Changes to a minibinder against an archaeal GINS family protein

The target is a DNA replication complex GINS family protein from Candidatus Bathyarchaeota archaeon.

Target sequence: MSKKLSETLENTELEFLNSLVKIIILKDLDNIALINGKIESFKAGQEIEVNYWIAETLVNLNLAKFKEEEITLVNLSKIHWKETLPTSRQLPKLNKNFYCNLKRFLYRLSMEAKKEPSKLKDYEKALNISRDIINCRIRKIASLASSPSVPENILSNLTIEEVQLYEELRNIIYEWKKTILSEEI

Starting binder, 67 residues: SLRKEARDVLKEAQDEAEEQAIKLGGIKVVIPRKGQIEIAGLDFSKDSNLEEFIKWLKEAIELLKSV

Predicted starting complex, target first:
Amino acid sequence: MSKKLSETLENTELEFLNSLVKIIILKDLDNIALINGKIESFKAGQEIEVNYWIAETLVNLNLAKFKEEEITLVNLSKIHWKETLPTSRQLPKLNKNFYCNLKRFLYRLSMEAKKEPSKLKDYEKALNISRDIINCRIRKIASLASSPSVPENILSNLTIEEVQLYEELRNIIYEWKKTILSEEI
Amino acid sequence: SLRKEARDVLKEAQDEAEEQAIKLGGIKVVIPRKGQIEIAGLDFSKDSNLEEFIKWLKEAIELLKSV
């Protein structure tokens, strides 16, 4: 993987983990915010906003839940259907943090399946759907990267990760063509 | 690399938060909130912002360990 693509993927994930997310407290908690000098208590049902890495920790301990689920099997299936429509050559727009959320969703489903084997079917379905979505988008991005020009409104439907992949592929394809045609000689 | 350091320090922060929440028995939880809003949304294509995030994470780890 190129240094620039690798850095873009790493930066995007770190920015995601640093971003604020809303969670709902599941049980009464005493919380001490000693750094700012305030002492707070949280009640079950209270909504707070914290960095994603903190939210994930509390959710994994069953102390909180995410206020909104960015990815579910239902909405992932809808994305899959849109991506596989035979009538569309355009890439449907994905939510900003789609890949970061997908990675977390699949991980949580995998952990649930390890604890409760009856959930293995849900995990396998989510994984298959995700592979299909990713494969469909890769084919479309590769087609765009080989095109002589791409409208900006089409590029605006790509995530940050996908824009970087597109640019890397475009550069490789461009250099390949120049080399084959001996235009640099 | 700086991004590897950030990821390693973040994992340490998550592990410490989990240990403290377990140690406190679900009655209390320590949430490191100092600077949380100021840190959120930083553009990590700039190394100085990533260094600030690492510094913030290390301060959060110190808070979590102090409880």
């Amino acid at each position: 993987m190129s240094k620039k693509l690798s850095e873009t993927l790493e930066n995007t994930e770190l920015e995601f983990l640093n971003s604020l997310v809303k969670i709902i407290i599941l049980k009464d908690l005493d919380n001490i915010a000693l750094i700012n000098g305030k002492i707070e208590s949280f009640k079950a049902g209270q909504e707070i906003e914290v960095n994603y890495w903190i939210a994930e920790t509390l959710v994994n301990l069953n102390l909180a839940k995410f206020k909104e689920e960015e990815i579910t099997l239902v909405n992932l299936s809808k994305i899959h259907w849109k991506e596989t429509l035979p009538t569309s050559r355009q890439l449907p727009k994905l939510n900003k943090n789609f890949y970061c959320n997908l990675k977390r969703f699949l991980y949580r489903l995998s952990m649930e399946a390890k604890k409760e084997p009856s959930k293995l079917k849900d995990y396998e379905k989510a994984l298959n759907i995700s592979r299909d979505i990713i494969n469909c988008r890769i084919r479309k991005i590769a087609s765009l990267a080989s095109s002589p020009s791409v409208p900006e409104n089409i590029l605006s439907n790509l995530t940050i990760e996908e824009v970087q992949l597109y640019e890397e592929l475009r550069n490789i394809i461009y250099e390949w063509k120049k080399t084959i045609l001996s235009e640099e000689i | 690399s700086l991004r590897k350091e950030a990821r390693d320090v973040l994992k340490e922060a998550q592990d410490e938060a989990e240990e403290q929440a377990i140690k406190l028995g679900g009655i209390k939880v320590v949430i490191p909130r100092k600077g949380q809003i100021e840190i959120a949304g930083l553009d990590f294509s700039k190394d100085s912002n990533l260094e600030e995030f690492i510094k913030w994470l290390k301060e959060a780890i110190e808070l979590l360990k102090s409880v």

All structures and binding outcomes described here are computed predictions, not measurements.

1. Making L10A, G26L and F44Y in the starting binder is predicted to disfavor binding strongly. In the starting design, L10 of the first helix lies against target L17 and W53, while in the loops G26 grazes the target and F44 covers target N11, L14, E15 and N18. The candidate has no reliable pose, so lost hydrophobic bulk at position 10 is only a possible cause. The starting design remains the running best.

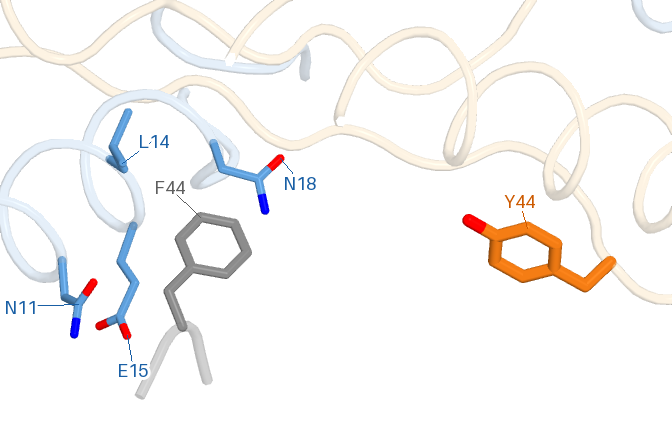
Binder change F44Y, overlaid on the earlier pose beside target N11, L14, E15 and N18, with the old side chain gray, the new one orange and target residues blue. Dashes in these pictures mark polar contacts in a single prediction; the text follows the consensus of the predictions, so the two can differ.

2. After A13G, Q36S and F44M, predicted binding deteriorates sharply. M44 keeps the phenylalanine's contacts. In the long loop, S36 hydrogen-bonds to target N51 but gives up the glutamine's packing against target L20, V50 and N51. In the first helix, G13 nearly loses touch with target W53. Glycine also tends to destabilize helices, which may contribute. The candidate is dropped.

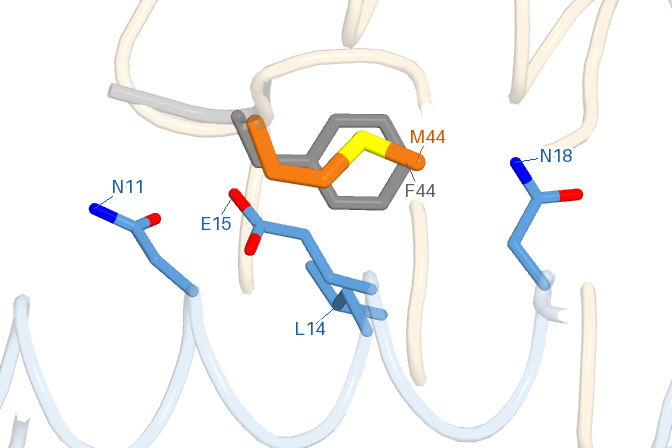
Binder change F44M with target N11, L14, E15 and N18.

3. With L10K, R33M and D43S, predicted affinity is greatly reduced, and no dependable pose emerges. L10K puts a charge where leucine meets the hydrophobic target L17 and W53, and R33M removes the loop's salt bridge to target E40. Either could outweigh any relief from removing binder D43, which sits near the like-charged target E15. None is kept.

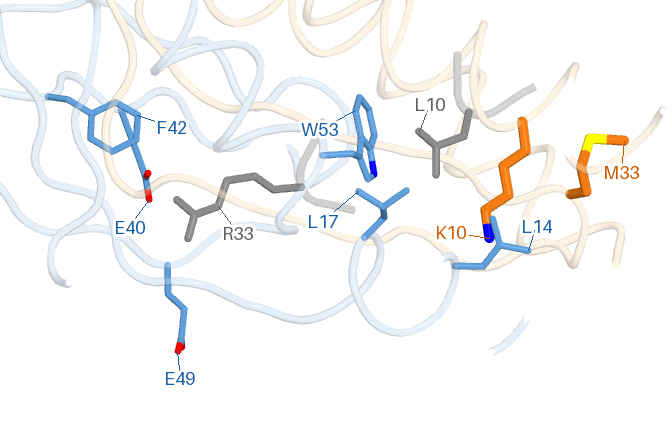
Binder changes L10K and R33M, overlaid on the earlier pose near target L17, W53 and E40.

4. R7D, A13N and I39T are expected to leave the binder holding the target far less tightly. The complex cannot be modelled with confidence, so the earlier contacts are the only guide. Binder R7 pairs with target E13, which aspartate would repel, and A13 rests on target W53, where a larger polar group may fit poorly. Binder I39 bonds to target N18 through its backbone, which threonine could also do. The running best stands.

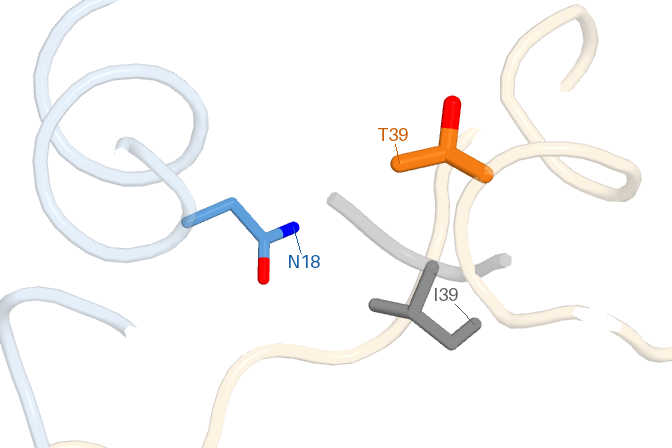
Binder change I39T with target N18.

5. For F44Y, L50F and L63F, the computed call is that binding is sharply down. Y44 hydrogen-bonds to target N18 but leaves target N11 and L14, which F50 of the second helix now contacts. F63, further along that helix, reaches target A33, L34 and I35. Meanwhile binder R3 loses target L14, and binder I39 loses its backbone bond to target N18. The added bulk may displace existing contacts, and the changes are discarded.

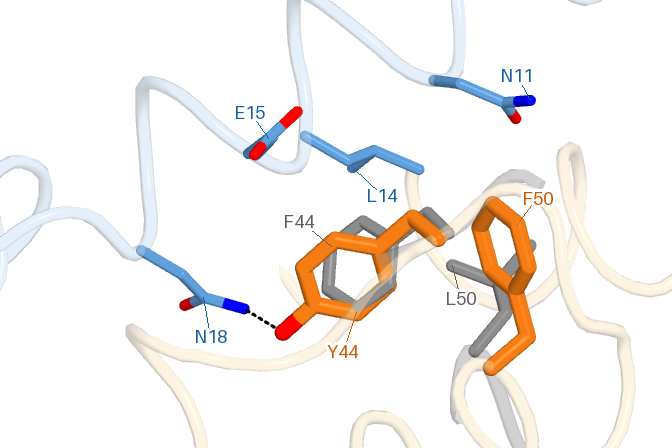
Binder changes F44Y and L50F with target N11, L14, E15 and N18.

6. The set R7K, A21Q and I27N is predicted to be affinity-enhancing. K7 moves the salt bridge from target E13 to E10. Q21, in the first helix, is long enough to pack against target L61 and L63, which alanine only brushes. N27 preserves the loop's backbone pairing with target D30. Nearby, binder L24 and K28 gain contact with target I32, and binder G26 bonds to target K27. A better-seated loop may explain the gain, though no single change can be credited. This candidate becomes the running best.

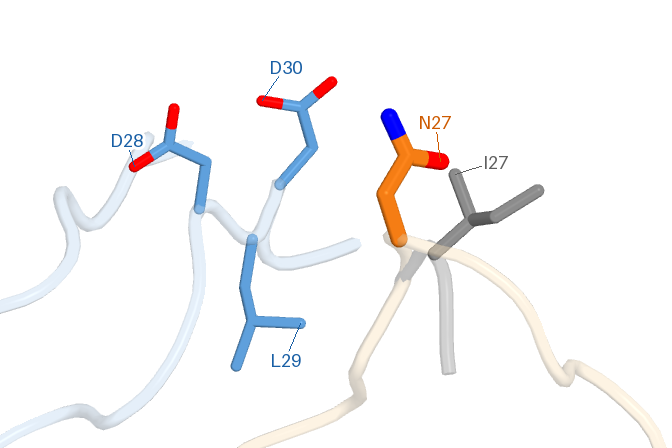
Binder change I27N with target D28, L29 and D30.

7. Together, V29I, Q36P and S66K disfavor binding in the prediction. I29 retains valine's packing on target L29, N31 and F42 and its backbone bonds, and position 66 in the second helix has no lasting contact either way. The likeliest cause is P36, which loses the glutamine's packing and its hydrogen bonds to the backbone of target E49 and N51. Proline has no donor for such bonds and constrains the loop. The set is not retained.

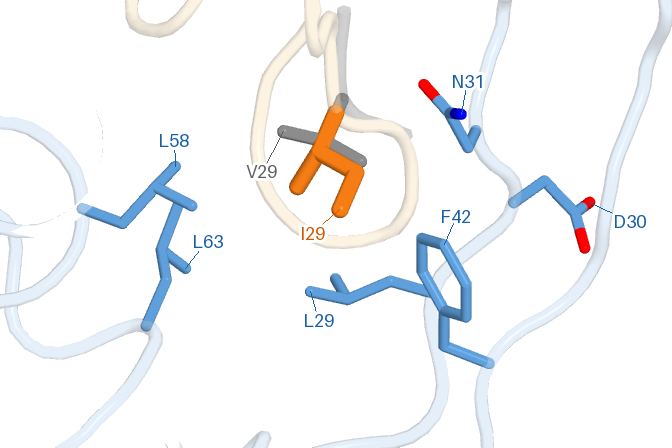
Binder change V29I with target L29, D30, N31 and F42.

8. Following E18D, V29L and F53W, modelled binding deteriorates markedly. The shorter D18, in the first helix, scarcely reaches target L61. Binder L29 touches target L58 but loses valine's packing and its backbone pairing with target D30 and I32, perhaps because beta-branched residues better suit an extended chain. In the second helix, the new tryptophan adds contact with target L14 and a hydrogen bond to target N18, evidently without making up the loss. The running best is unchanged.

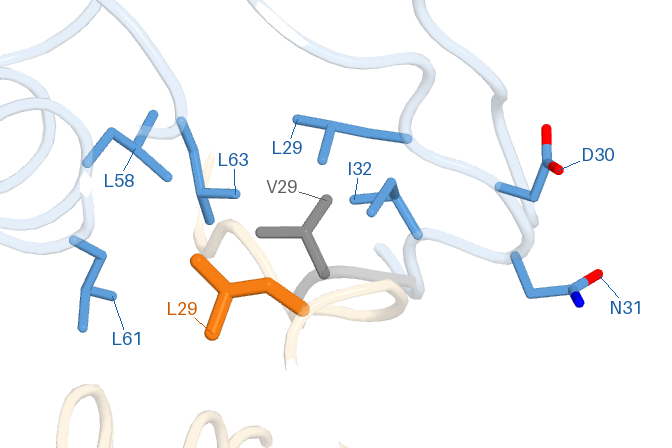
Binder change V29L with target L29, D30, I32 and L58.

9. For K7D, L57G and L63F, expected affinity is much reduced. D7 forfeits the salt bridge to target E10 and brings a negative charge to an acidic helix. G57 removes the leucine packed against target W53 and probably weakens the binder's second helix. F63 adds target L34 to an existing contact with target I35, a small gain beside these losses. All three are dropped.

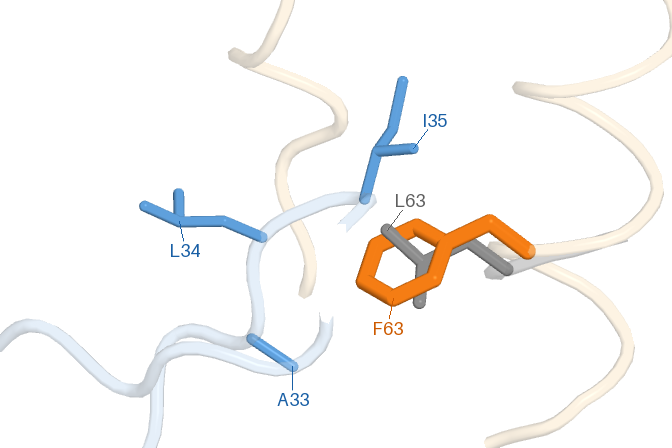
Binder change L63F with target A33, L34 and I35.

10. L10N, G26A and N27Q probably leave the binder much more weakly bound, and the prediction yields no trustworthy pose. Binder G26 and N27 contact target K27 and D30 through backbone atoms, so those changes could act through loop shape. As with alanine and lysine, asparagine at position 10 accompanies an unresolved pose, suggesting that the spot beside target L17 needs a sizeable hydrophobic group. The changes are set aside.

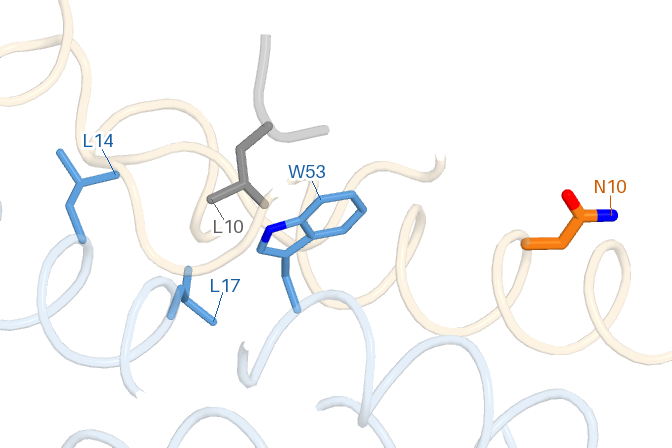
Binder change L10N, overlaid on the earlier pose beside target L14, L17 and W53.

11. The computed call for Q36N, D43A and V67Y is that binding is flat. N36 hydrogen-bonds to target N51 but loses the glutamine's packing on target L20 and V50. A43 removes the like-charge pairing with target E15, and Y67 gives the binder's C-terminus a contact with target A33. These effects may cancel, or each may be small. The running best stays in place.

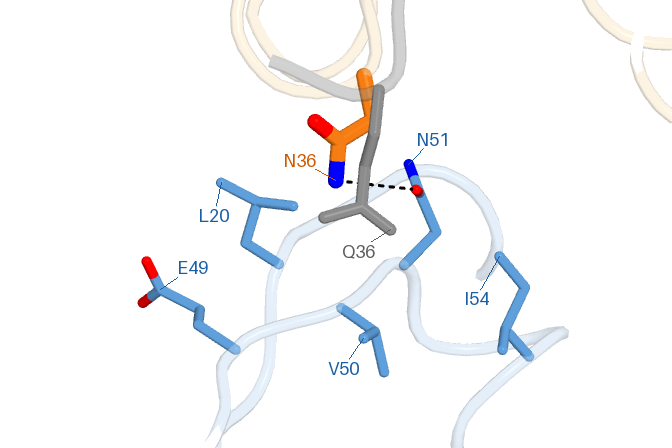
Binder change Q36N with target L20, E49, V50 and N51.

12. L10I, A17L and S66K are annotated, by prediction, as affinity-enhancing. I10 stays hydrophobic and keeps target L17, although it loses target W53. Where alanine hardly reaches target T57, the new leucine in the first helix packs against both target I54 and T57. K66 makes no stable contact. Binder R33 also gains a bond to the backbone of target E49, and binder L50 meets target L14. Filling the space at position 17 is a plausible cause, though it is not tested alone. All three are carried into the new running best.

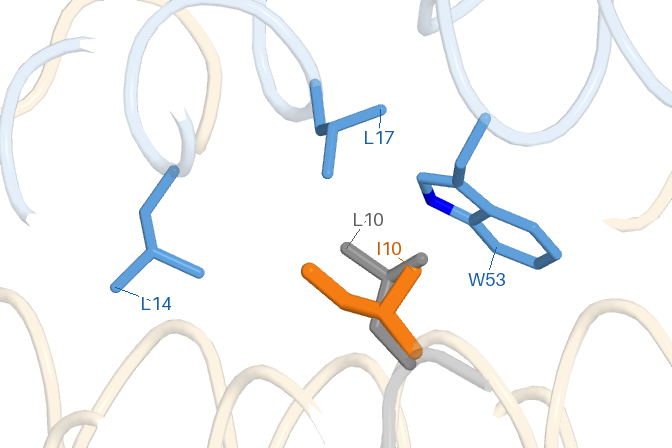
Binder change L10I with target L14, L17 and W53.

13. Introducing Q14V, F44A and F53L has a roughly neutral influence on predicted binding. V14, in the first helix, still lies on target W53 but loses hydrogen bonds to that residue's backbone and to target E56. A44 keeps target N11 and E15, including the backbone bond to E15, and binder L53 still packs on target N18. Neither phenylalanine ring therefore appears essential, at least in this combination. The running best is kept.

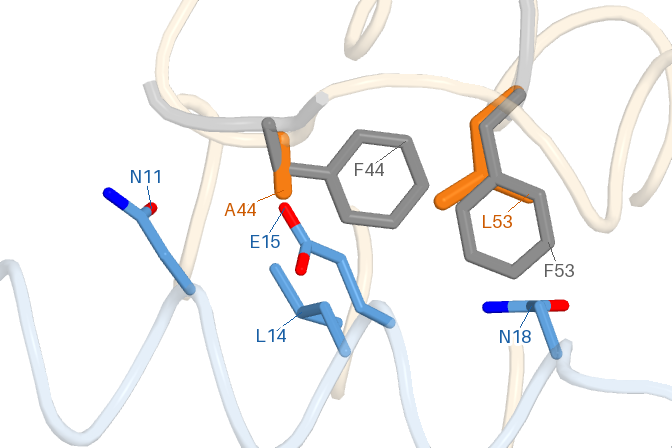
Binder changes F44A and F53L with target N11, L14, E15 and N18.

14. With V30Y, F44M and F53R in place, computed binding deteriorates steeply. Y30 in the loop gains packing on target I32 and L34, M44 loses target N18, and R53 adds a hydrogen bond to that asparagine. Elsewhere, the bond from binder I39 to target N18 disappears, as do the new R33 and L50 contacts of candidate 12. Arginine may be poorly accommodated where phenylalanine or leucine sits. The candidate is not adopted.

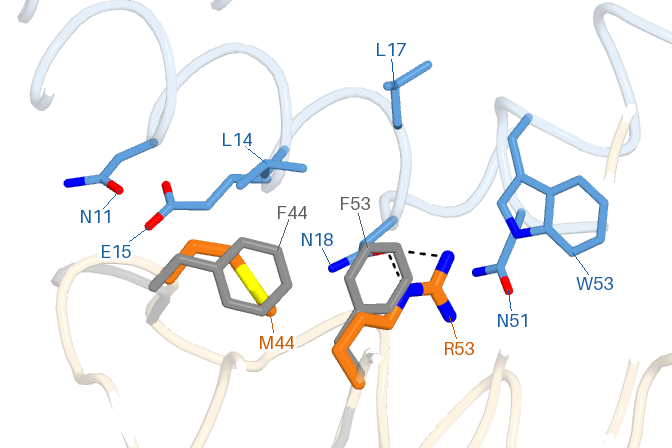
Binder changes F44M and F53R with target N11, L14, E15 and N18.

15. After A13M, L17E and E18N, modelled affinity is greatly reduced. M13 still contacts target W53. E17 keeps target T57 but loses I54, placing a charge beside a hydrophobic surface. Binder N18, like the earlier aspartate, only skims target L61. Poorer coverage of this target helix is a likely explanation, and the running best holds.

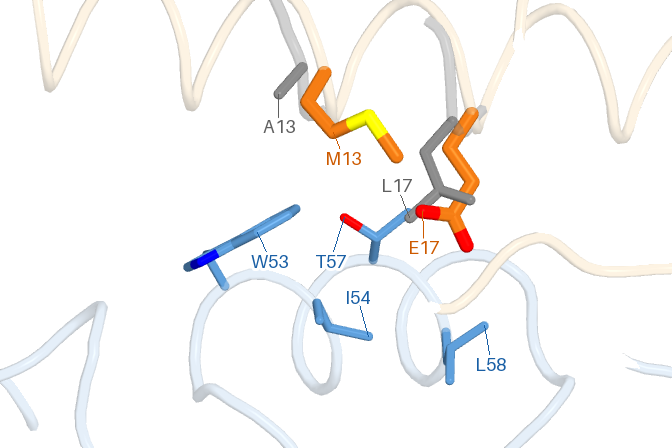
Binder changes L17E and A13M with target W53, I54, T57 and L58.

16. F44Q, F53H and L63I are predicted to leave the binder gripping the target far less tightly. Q44 loses target N18, H53 hydrogen-bonds to it, and I63 shifts from target A33 to I35. Binder L24 and G26 lose their contacts with target I32 and K27. The local contacts do not readily explain so large a drop, although tryptophan and arginine at position 53 also bond to target N18 in candidates that fare badly. The changes are not kept.

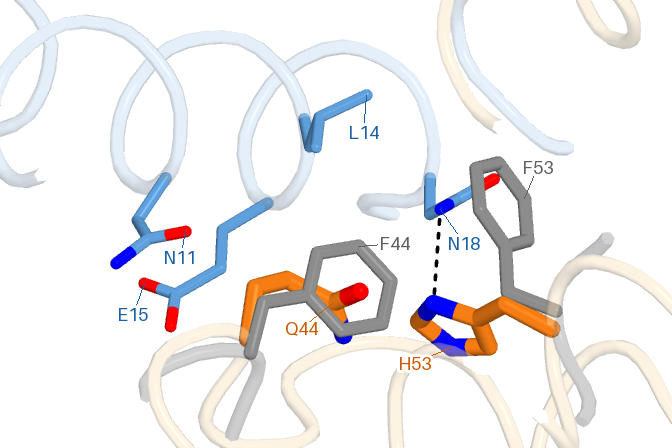
Binder changes F44Q and F53H with target N11, L14, E15 and N18.

17. For R3K, K7L and F44N, the modelled call is that binding is down. R3, near the start of the first helix, spans target E7, E10 and L14 and hydrogen-bonds to N11, whereas lysine only packs on target N11. L7 gains contact with target E10, E13 and L14 but cannot complement their acidic groups. N44 retains only target L14 and loses the backbone bond to E15. A looser hold on this target helix probably accounts for the decline, and the set is dropped.

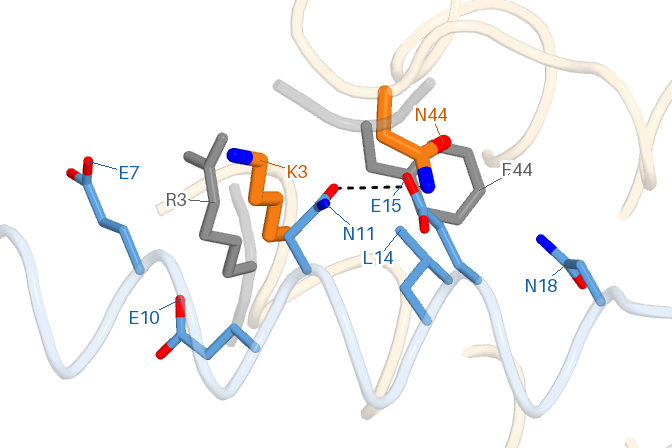
Binder changes R3K and F44N with target E7, E10, N11, L14, E15 and N18.

The best design overall is candidate 12, carrying R7K, L10I, A17L, A21Q, I27N and S66K. It has a confidently modelled interface and is predicted to bind far better than the starting design.

Final sequence: SLRKEAKDVIKEAQDELEEQQIKLGGNKVVIPRKGQIEIAGLDFSKDSNLEEFIKWLKEAIELLKKV

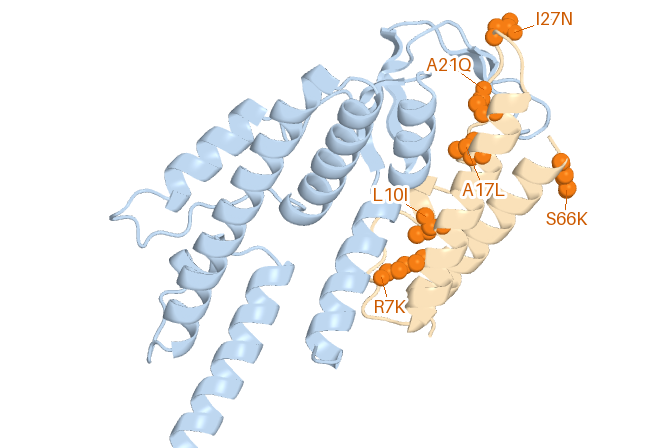
The final complex, with the target pale blue, the binder pale orange and side chains that differ from the start as orange spheres.

Because every candidate combines changes, preferences at single positions are inferences. Along the binder's first helix, the predictions favor leucine or isoleucine at 10 against target L17, alanine at 13 against target W53, and leucine at 17 against target I54 and T57. They also favor side chains long enough to reach target L61, as E18 and Q21 are. Near the target's acidic first helix, they favor arginine at 3 and a basic residue at 7.

In the binder's long loop, the favored designs pair their backbone with target D30 to I32, with valine at 29 and I31 packed on target F42. They keep R33 opposite target E40 and an amide at 36 beside target N51. Position 44 accepts phenylalanine or, in one combination, alanine, both with a backbone bond to target E15. In the second helix, the predictions favor phenylalanine or leucine at 53, with W56 and L57 against target W53.

The predictions argue against small or polar residues at 10, acidic ones at 7 or 17, shorter ones at 18, glycine within the helices and proline at 36. Extra hydrogen bonds from position 53 and added bulk at 63 appear only in candidates that fare much worse, so a new contact is not in itself a sign of a better design.